# Editing a minibinder against the exodeoxyribonuclease 7 small subunit

The starting design is a 65-residue minibinder that rests its second and third helices against a helical target, the exodeoxyribonuclease 7 small subunit from Actinomycetota. All structures and changes in binding here are computed, not measured.

Target sequence: MSGDDTPAPGTPVSFEEALGRLDRIVARLEGGEVGLEEALQLFEEGQRQVAVCRERLTAAKERIEELTGTSGDRPNQDAGDENPF

Starting design: SRKEELLAEAREAIEEAKRKGKNSRLMRVMEKNLDAIEKEFEDEDADEVVEKYAKFFRAIAKKIQ

The two are predicted to dock like this:
Amino acid sequence: MSGDDTPAPGTPVSFEEALGRLDRIVARLEGGEVGLEEALQLFEEGQRQVAVCRERLTAAKERIEELTGTSGDRPNQDAGDENPF
Amino acid sequence: SRKEELLAEAREAIEEAKRKGKNSRLMRVMEKNLDAIEKEFEDEDADEVVEKYAKFFRAIAKKIQ
Repeated sequence: MSGDDTPAPGTPVSFEEALGRLDRIVARLEGGEVGLEEALQLFEEGQRQVAVCRERLTAAKERIEELTGTSGDRPNQDAGDENPF
Repeated sequence: SRKEELLAEAREAIEEAKRKGKNSRLMRVMEKNLDAIEKEFEDEDADEVVEKYAKFFRAIAKKIQ
């Protein structure tokens, strides 16, 4: 039902759903009294949603490159990366 | 641009939290994640992701500073 967004086991989170979850996380952070423990939980959840977005966009980019025959068109990939990571 | 403004605001909030010293390890992790996200999401279709994550990082940094 509405309000319970827990998908069935094995159901992948879509790009649009991950964006929506990020919106809800930001609203929670902005909307009230969020303690340190909840803020850390929201940070971890937000990181998971961005990982989904990264995976989806990477896959879409690879598909576009295959369809267009275009690769390596990024002008700047690692400039200014002084951190080993 | 909107993306660049939000990124700058997020970075400023993270730097302020680092200067206060309460959660500096977490702040450094957040900074690295923000940098990685900006680098990974350079496409115009990804601007919305970067904007939302910048708002997210800013909100987190301000709550736990």

The binder's Leu26, Met30, Phe56, Phe57 and Ile60 gather around target Phe43. Binder Lys52 and Asp43 form salt bridges with target Asp23 and Lys61, respectively. Each round edits the current lead, the best binder design so far.

1. Asn33Gly+Phe41Ile changes an asparagine that grazes target Phe43 and Gln47, and a loop phenylalanine lying against target Arg54 and Leu57. Is the effect on affinity enhancing, neutral or detrimental? Result: Detrimental, by prediction, so the lead stands. No reliable pose emerges. Glycine may loosen helix 2, or isoleucine may cover less surface than the ring.

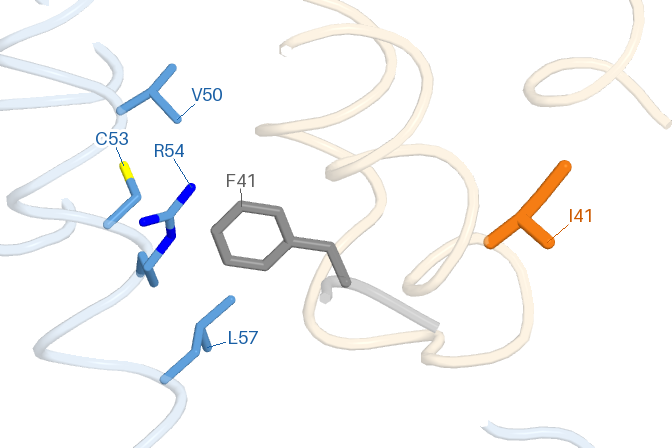
Phe41Ile, overlaid on the earlier pose near target Arg54 and Leu57, with the old side chain gray, the new one orange and target residues blue. The close-ups each come from a single predicted structure, whose polar contacts are dashed; only those that persist from model to model count as bonds in the text.

2. Val29Phe+Phe56Leu replaces a valine with no lasting contact and a ring touching target Ile25, Leu29, Leu42, Phe43 and Gly46. Is binding diminished? Result: No, predicted binding is enhanced, and both edits are kept. Binder Phe29 reaches target Phe43, while Leu56 meets target Val26 and Gly46. Either the new aromatic contact or leucine's fit could be responsible.

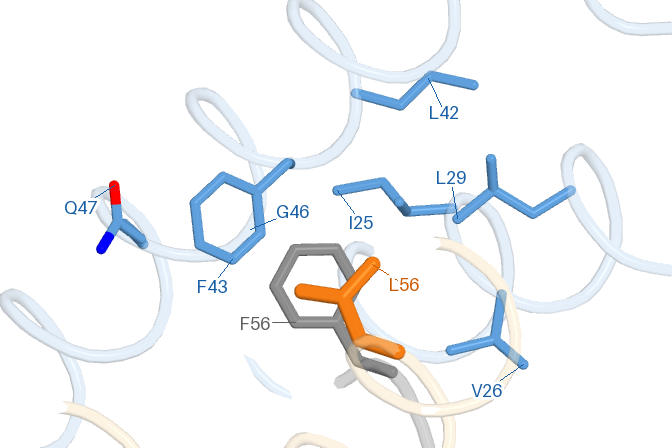
Phe56Leu among target Val26, Leu29, Phe43 and Gly46.

3. Tyr53Glu puts an acid where tyrosine leans on target Val50. Does the binder bind better? Result: No, about the same in the model, and the edit is set aside. Glutamate still touches Val50 and pairs with target Arg54, but binder Phe41 and Ile60 lose contacts, perhaps cancelling the gain.

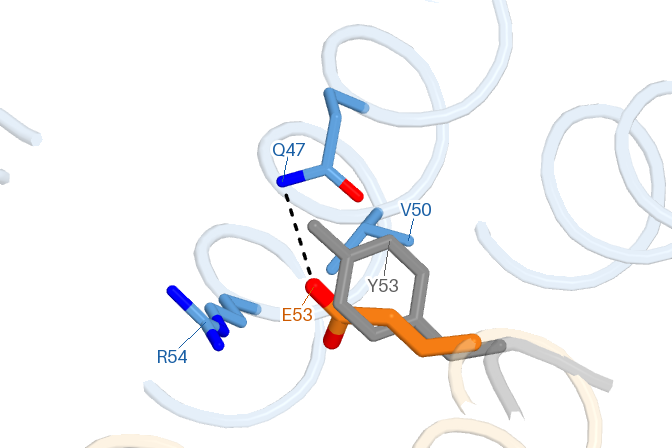
Tyr53Glu beside target Gln47, Val50 and Arg54.

4. Tyr53Phe+Lys63Met alters that same tyrosine and a lysine that hydrogen-bonds to the backbone of target Leu29 and Gly32. Is this favourable or unfavourable? Result: Unfavourable, as computed, and neither edit stays. The variant cannot be placed with confidence. Both edits remove polar groups, so lost hydrogen bonding is a plausible cause.

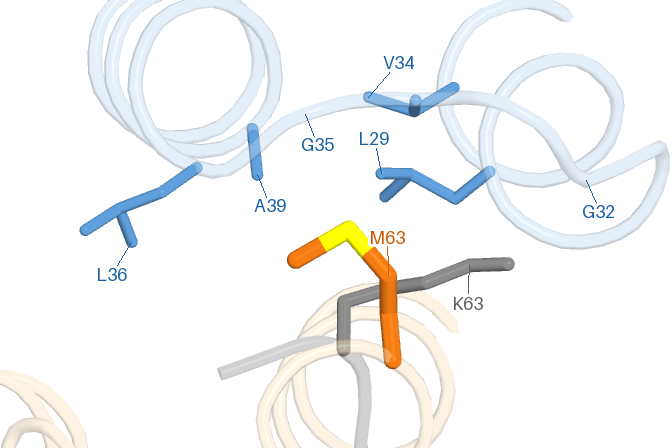
Lys63Met near target Leu29, Gly32 and Val34.

5. Tyr53Glu+Lys55Arg changes the tyrosine on target Val50 and a lysine on target Val26. Is it harmful or helpful? Result: Helpful, the prediction suggests, and this becomes the current lead. Both contacts persist, and Arg55 adds a salt bridge to target Glu30. Since Tyr53Glu alone is neutral, arginine probably makes the difference.

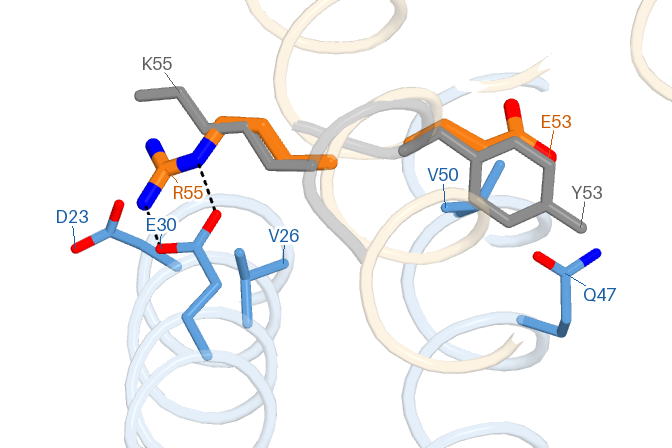
Tyr53Glu+Lys55Arg with target Val26, Glu30 and Val50.

6. Arg55Lys+Leu56Phe reverts the arginine paired with target Glu30 and the leucine touching target Val26, Leu29, Phe43, Gly46 and Gln47. What verdict describes the predicted consequence? Result: Decline. The lead is unchanged. The ring reaches further across the target, but the salt bridge disappears and binder Ile60 leaves target Ala39 and Leu40. Either loss might outweigh the added packing.

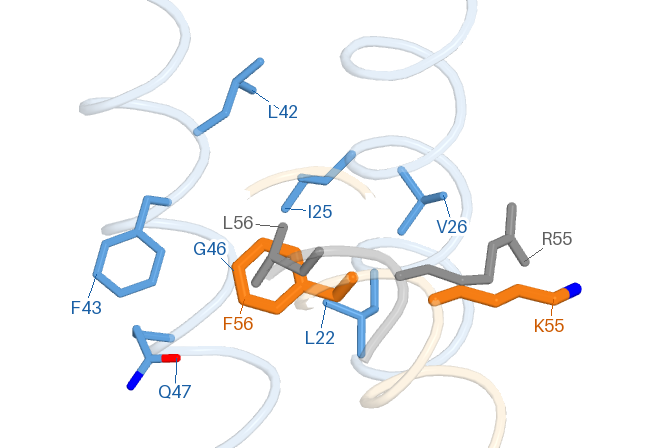
Arg55Lys+Leu56Phe near target Leu22, Val26 and Phe43.

7. Phe41Tyr+Asp45Leu+Arg55Tyr+Lys63Gln spans the interface. Phe41 now lacks a steady partner, Asp45 skims target Phe15 and Leu57, Arg55 pairs with target Glu30, and Lys63 bonds to the backbone of target Val34. Is the effect enhancing, neutral or detrimental? Result: Strongly detrimental in the prediction, and the edits are dropped. Without a dependable pose, the contacts cannot tell us why.

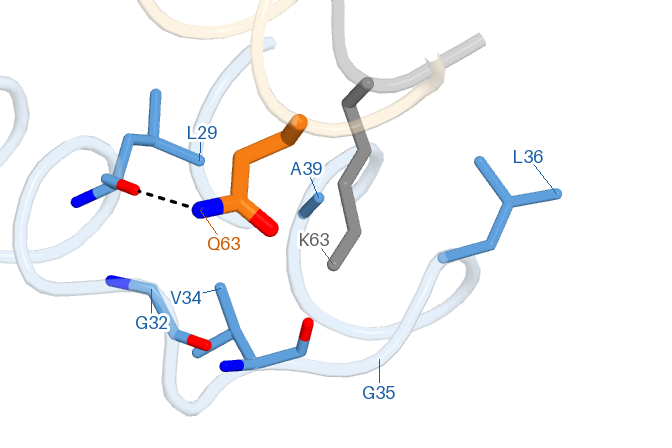
Lys63Gln near target Val34, Leu36 and Ala39.

8. Glu48Ala shortens a side chain resting on target Leu19. Is binding diminished? Result: No, it is predicted to be undiminished, though the lead keeps its glutamate. Alanine hardly reaches Leu19, which suggests that this contact contributes little.

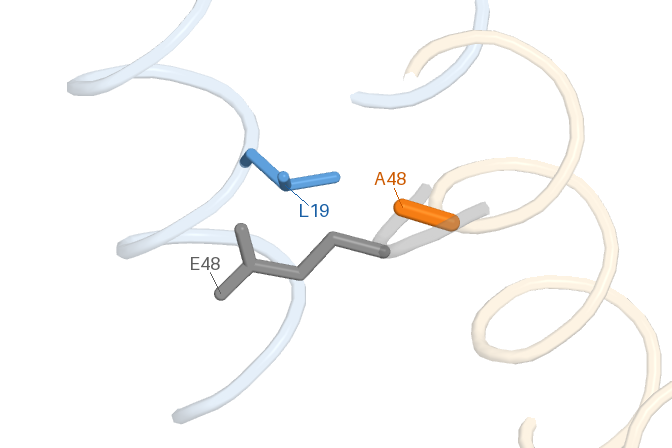
Glu48Ala beside target Leu19.

9. Val49Leu enlarges a residue tucked against target Phe15 and Cys53. Does the binder bind better? Result: No, modelled binding is about the same, so valine stays. Leucine keeps Cys53 and trades Phe15 for target Leu19, apparently an even hydrophobic exchange.

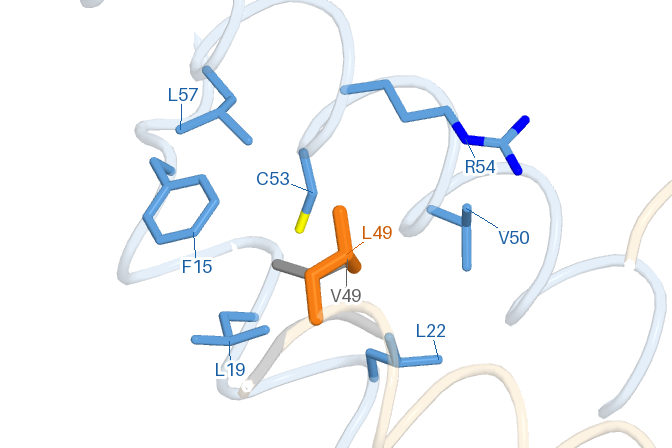
Val49Leu among target Phe15, Leu19 and Cys53.

10. Glu15Arg+Lys52Ser+Phe57Tyr+Ile60Phe mostly reworks helix 3. Glu15 has no stable target contact, while Lys52 touches target Leu19 and Leu22 and pairs with Asp23. Phe57 meets target Phe43 and Gln47, and Ile60 meets target Ala39, Leu40 and Phe43. Is the set favourable or unfavourable? Result: Favourable, by prediction, and all are carried forward. Ser52 hydrogen-bonds to target Asp23, Tyr57 does so to target Gln47, Phe60 keeps isoleucine's partners, and Arg15 stays uninvolved. The new bonds or the larger side chain at 60 may help, but no edit is isolated.

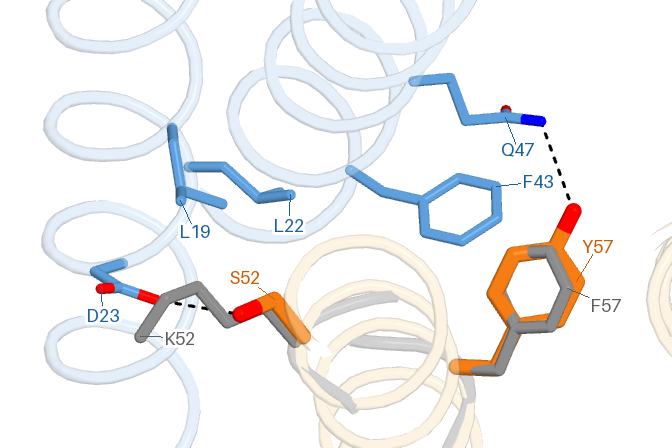
Lys52Ser+Phe57Tyr with target Asp23, Phe43 and Gln47.

11. Arg55Tyr replaces the arginine that lies on target Val26 and pairs with target Glu30. Is it harmful or helpful? Result: Harmful, according to the model, so arginine remains. Tyrosine preserves the packing but cannot form a salt bridge, suggesting that this acidic part of the target prefers a positive charge.

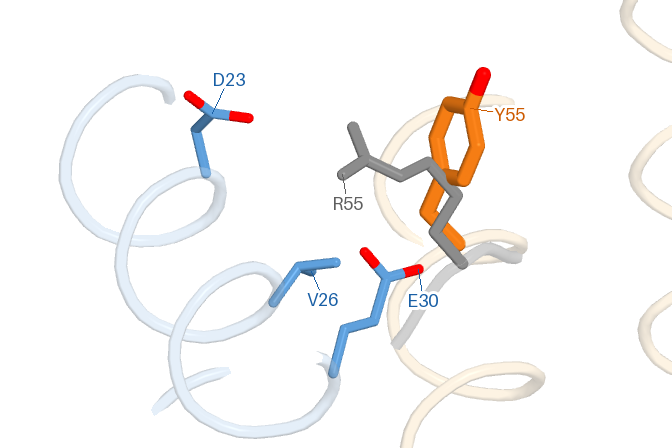
Arg55Tyr near target Asp23, Val26 and Glu30.

12. Val49Leu returns on the current lead, where valine still touches target Phe15 and Cys53. What is the predicted consequence? Result: None. Valine is retained. Leucine now meets target Val50, Cys53 and Arg54, seemingly swapping partners without improving the fit.

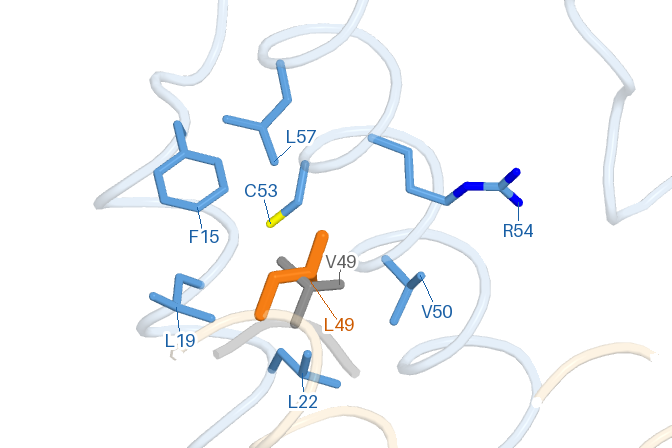
Val49Leu with target Phe15, Val50, Cys53 and Arg54.

13. Ala46Tyr places a large ring where alanine only brushes target Leu57. Is the effect enhancing, neutral or detrimental? Result: Greatly enhancing, as computed, giving a new lead. Tyrosine lies against target Leu57 and Lys61 and hydrogen-bonds to target Thr58, while binder Asp45 gains a salt bridge to Lys61. Filling unused space probably explains the gain, which comes even though Arg55 loses its bridge to target Glu30.

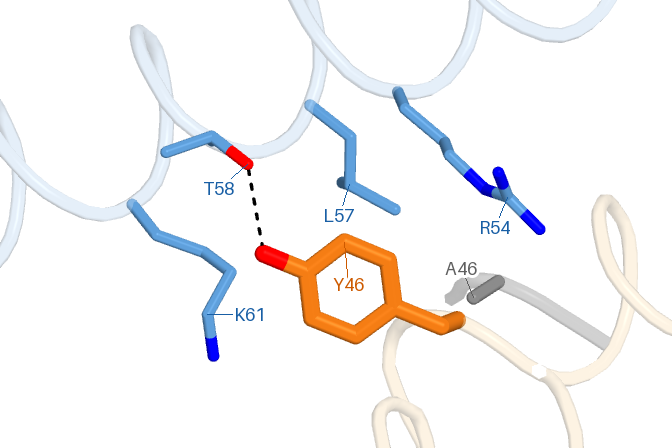
Ala46Tyr beside target Leu57, Thr58 and Lys61.

14. Asn33Arg+Val49Leu changes an asparagine with no persistent contact and the valine on target Phe15 and Cys53. Is binding diminished? Result: Yes, predicted binding is sharply diminished, and the pair is discarded. Leucine sits as in round 12, while Arg33 comes close to target Arg54. Because Val49Leu is neutral on earlier leads, repulsion between these positive charges is the likelier cause.

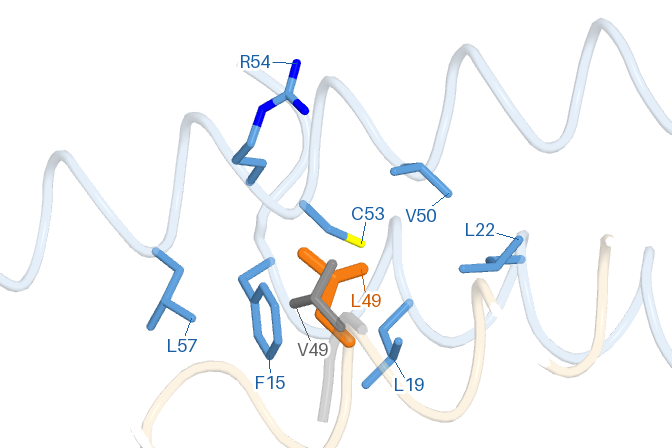
Val49Leu near target Val50, Cys53 and Arg54.

15. Asn23His+Arg25Glu alters a loop residue and a helix 2 residue, neither in steady contact with the target. Does the binder bind better? Result: No, it is expected to bind about as well, and the lead holds. Histidine reaches target Leu36, perhaps too peripheral a contact to matter, and glutamate finds no partner.

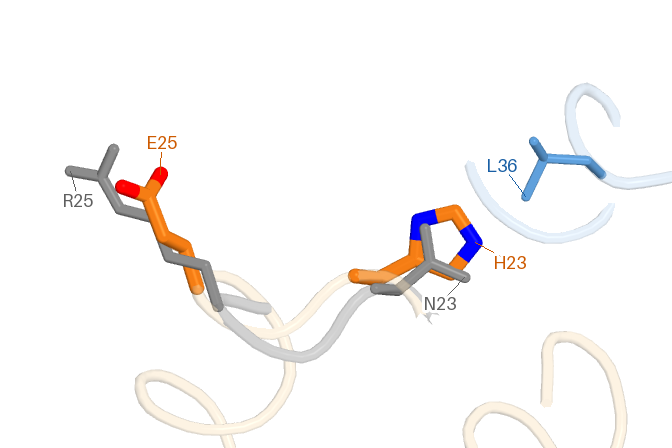
Asn23His+Arg25Glu with target Leu36.

16. Met30Leu+Glu48Arg+Glu53Leu+Ile-to-ring position 60's Phe60Val touches both contacting helices. Met30 rests on target Phe43, Glu48 on target Leu19, Glu53 meets target Val50 and Arg54, and Phe60 covers target Ala39, Leu40 and Phe43. Is this favourable or unfavourable? Result: Highly unfavourable in the model, so nothing is kept. Leu30 holds its contact and Arg48 pairs with target Glu16, but Leu53 loses the Arg54 salt bridge and Val60 reaches only Phe43. Those losses are plausible causes, though they cannot be separated.

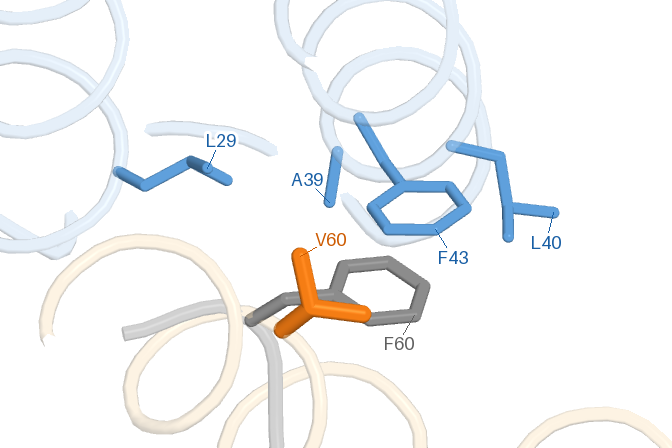
Phe60Val near target Ala39, Leu40 and Phe43.

The best design comes from round 13 and is predicted to bind far better than the start, with a confidently modelled interface. It carries Glu15Arg+Val29Phe+Ala46Tyr+Lys52Ser+Tyr53Glu+Lys55Arg+Phe56Leu+Phe57Tyr+Ile60Phe.

Final design: SRKEELLAEAREAIREAKRKGKNSRLMRFMEKNLDAIEKEFEDEDYDEVVESEARLYRAFAKKIQ

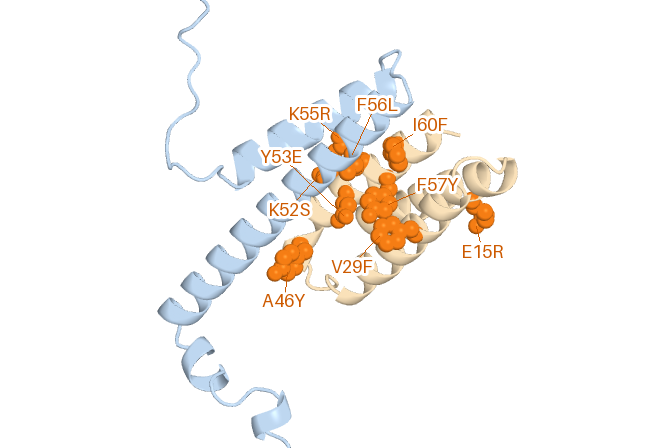
The final complex, with the target pale blue, the binder pale orange and side chains that differ from the start as orange spheres.

The predictions favour an interface carried by binder helix 3. Its centre suits hydrophobic side chains, with Leu56, Tyr57 and Phe60 joining Met30 of helix 2 around target Phe43. The clearest single gain is tyrosine at binder position 46, offering both packing and a hydrogen bond. Position 49 accepts valine or leucine.

Around this core, the favoured design matches charges: binder Arg55 and Arg58 face target Asp23 and Glu30, binder Glu53 faces target Arg54, and binder Asp43 and Asp45 face target Lys61. The predictions argue against tyrosine at 55. Less certainly, because these edits come in combinations, they also argue against a positive charge at 33, a small side chain at 60, and replacing Lys63, which bonds to the target's backbone.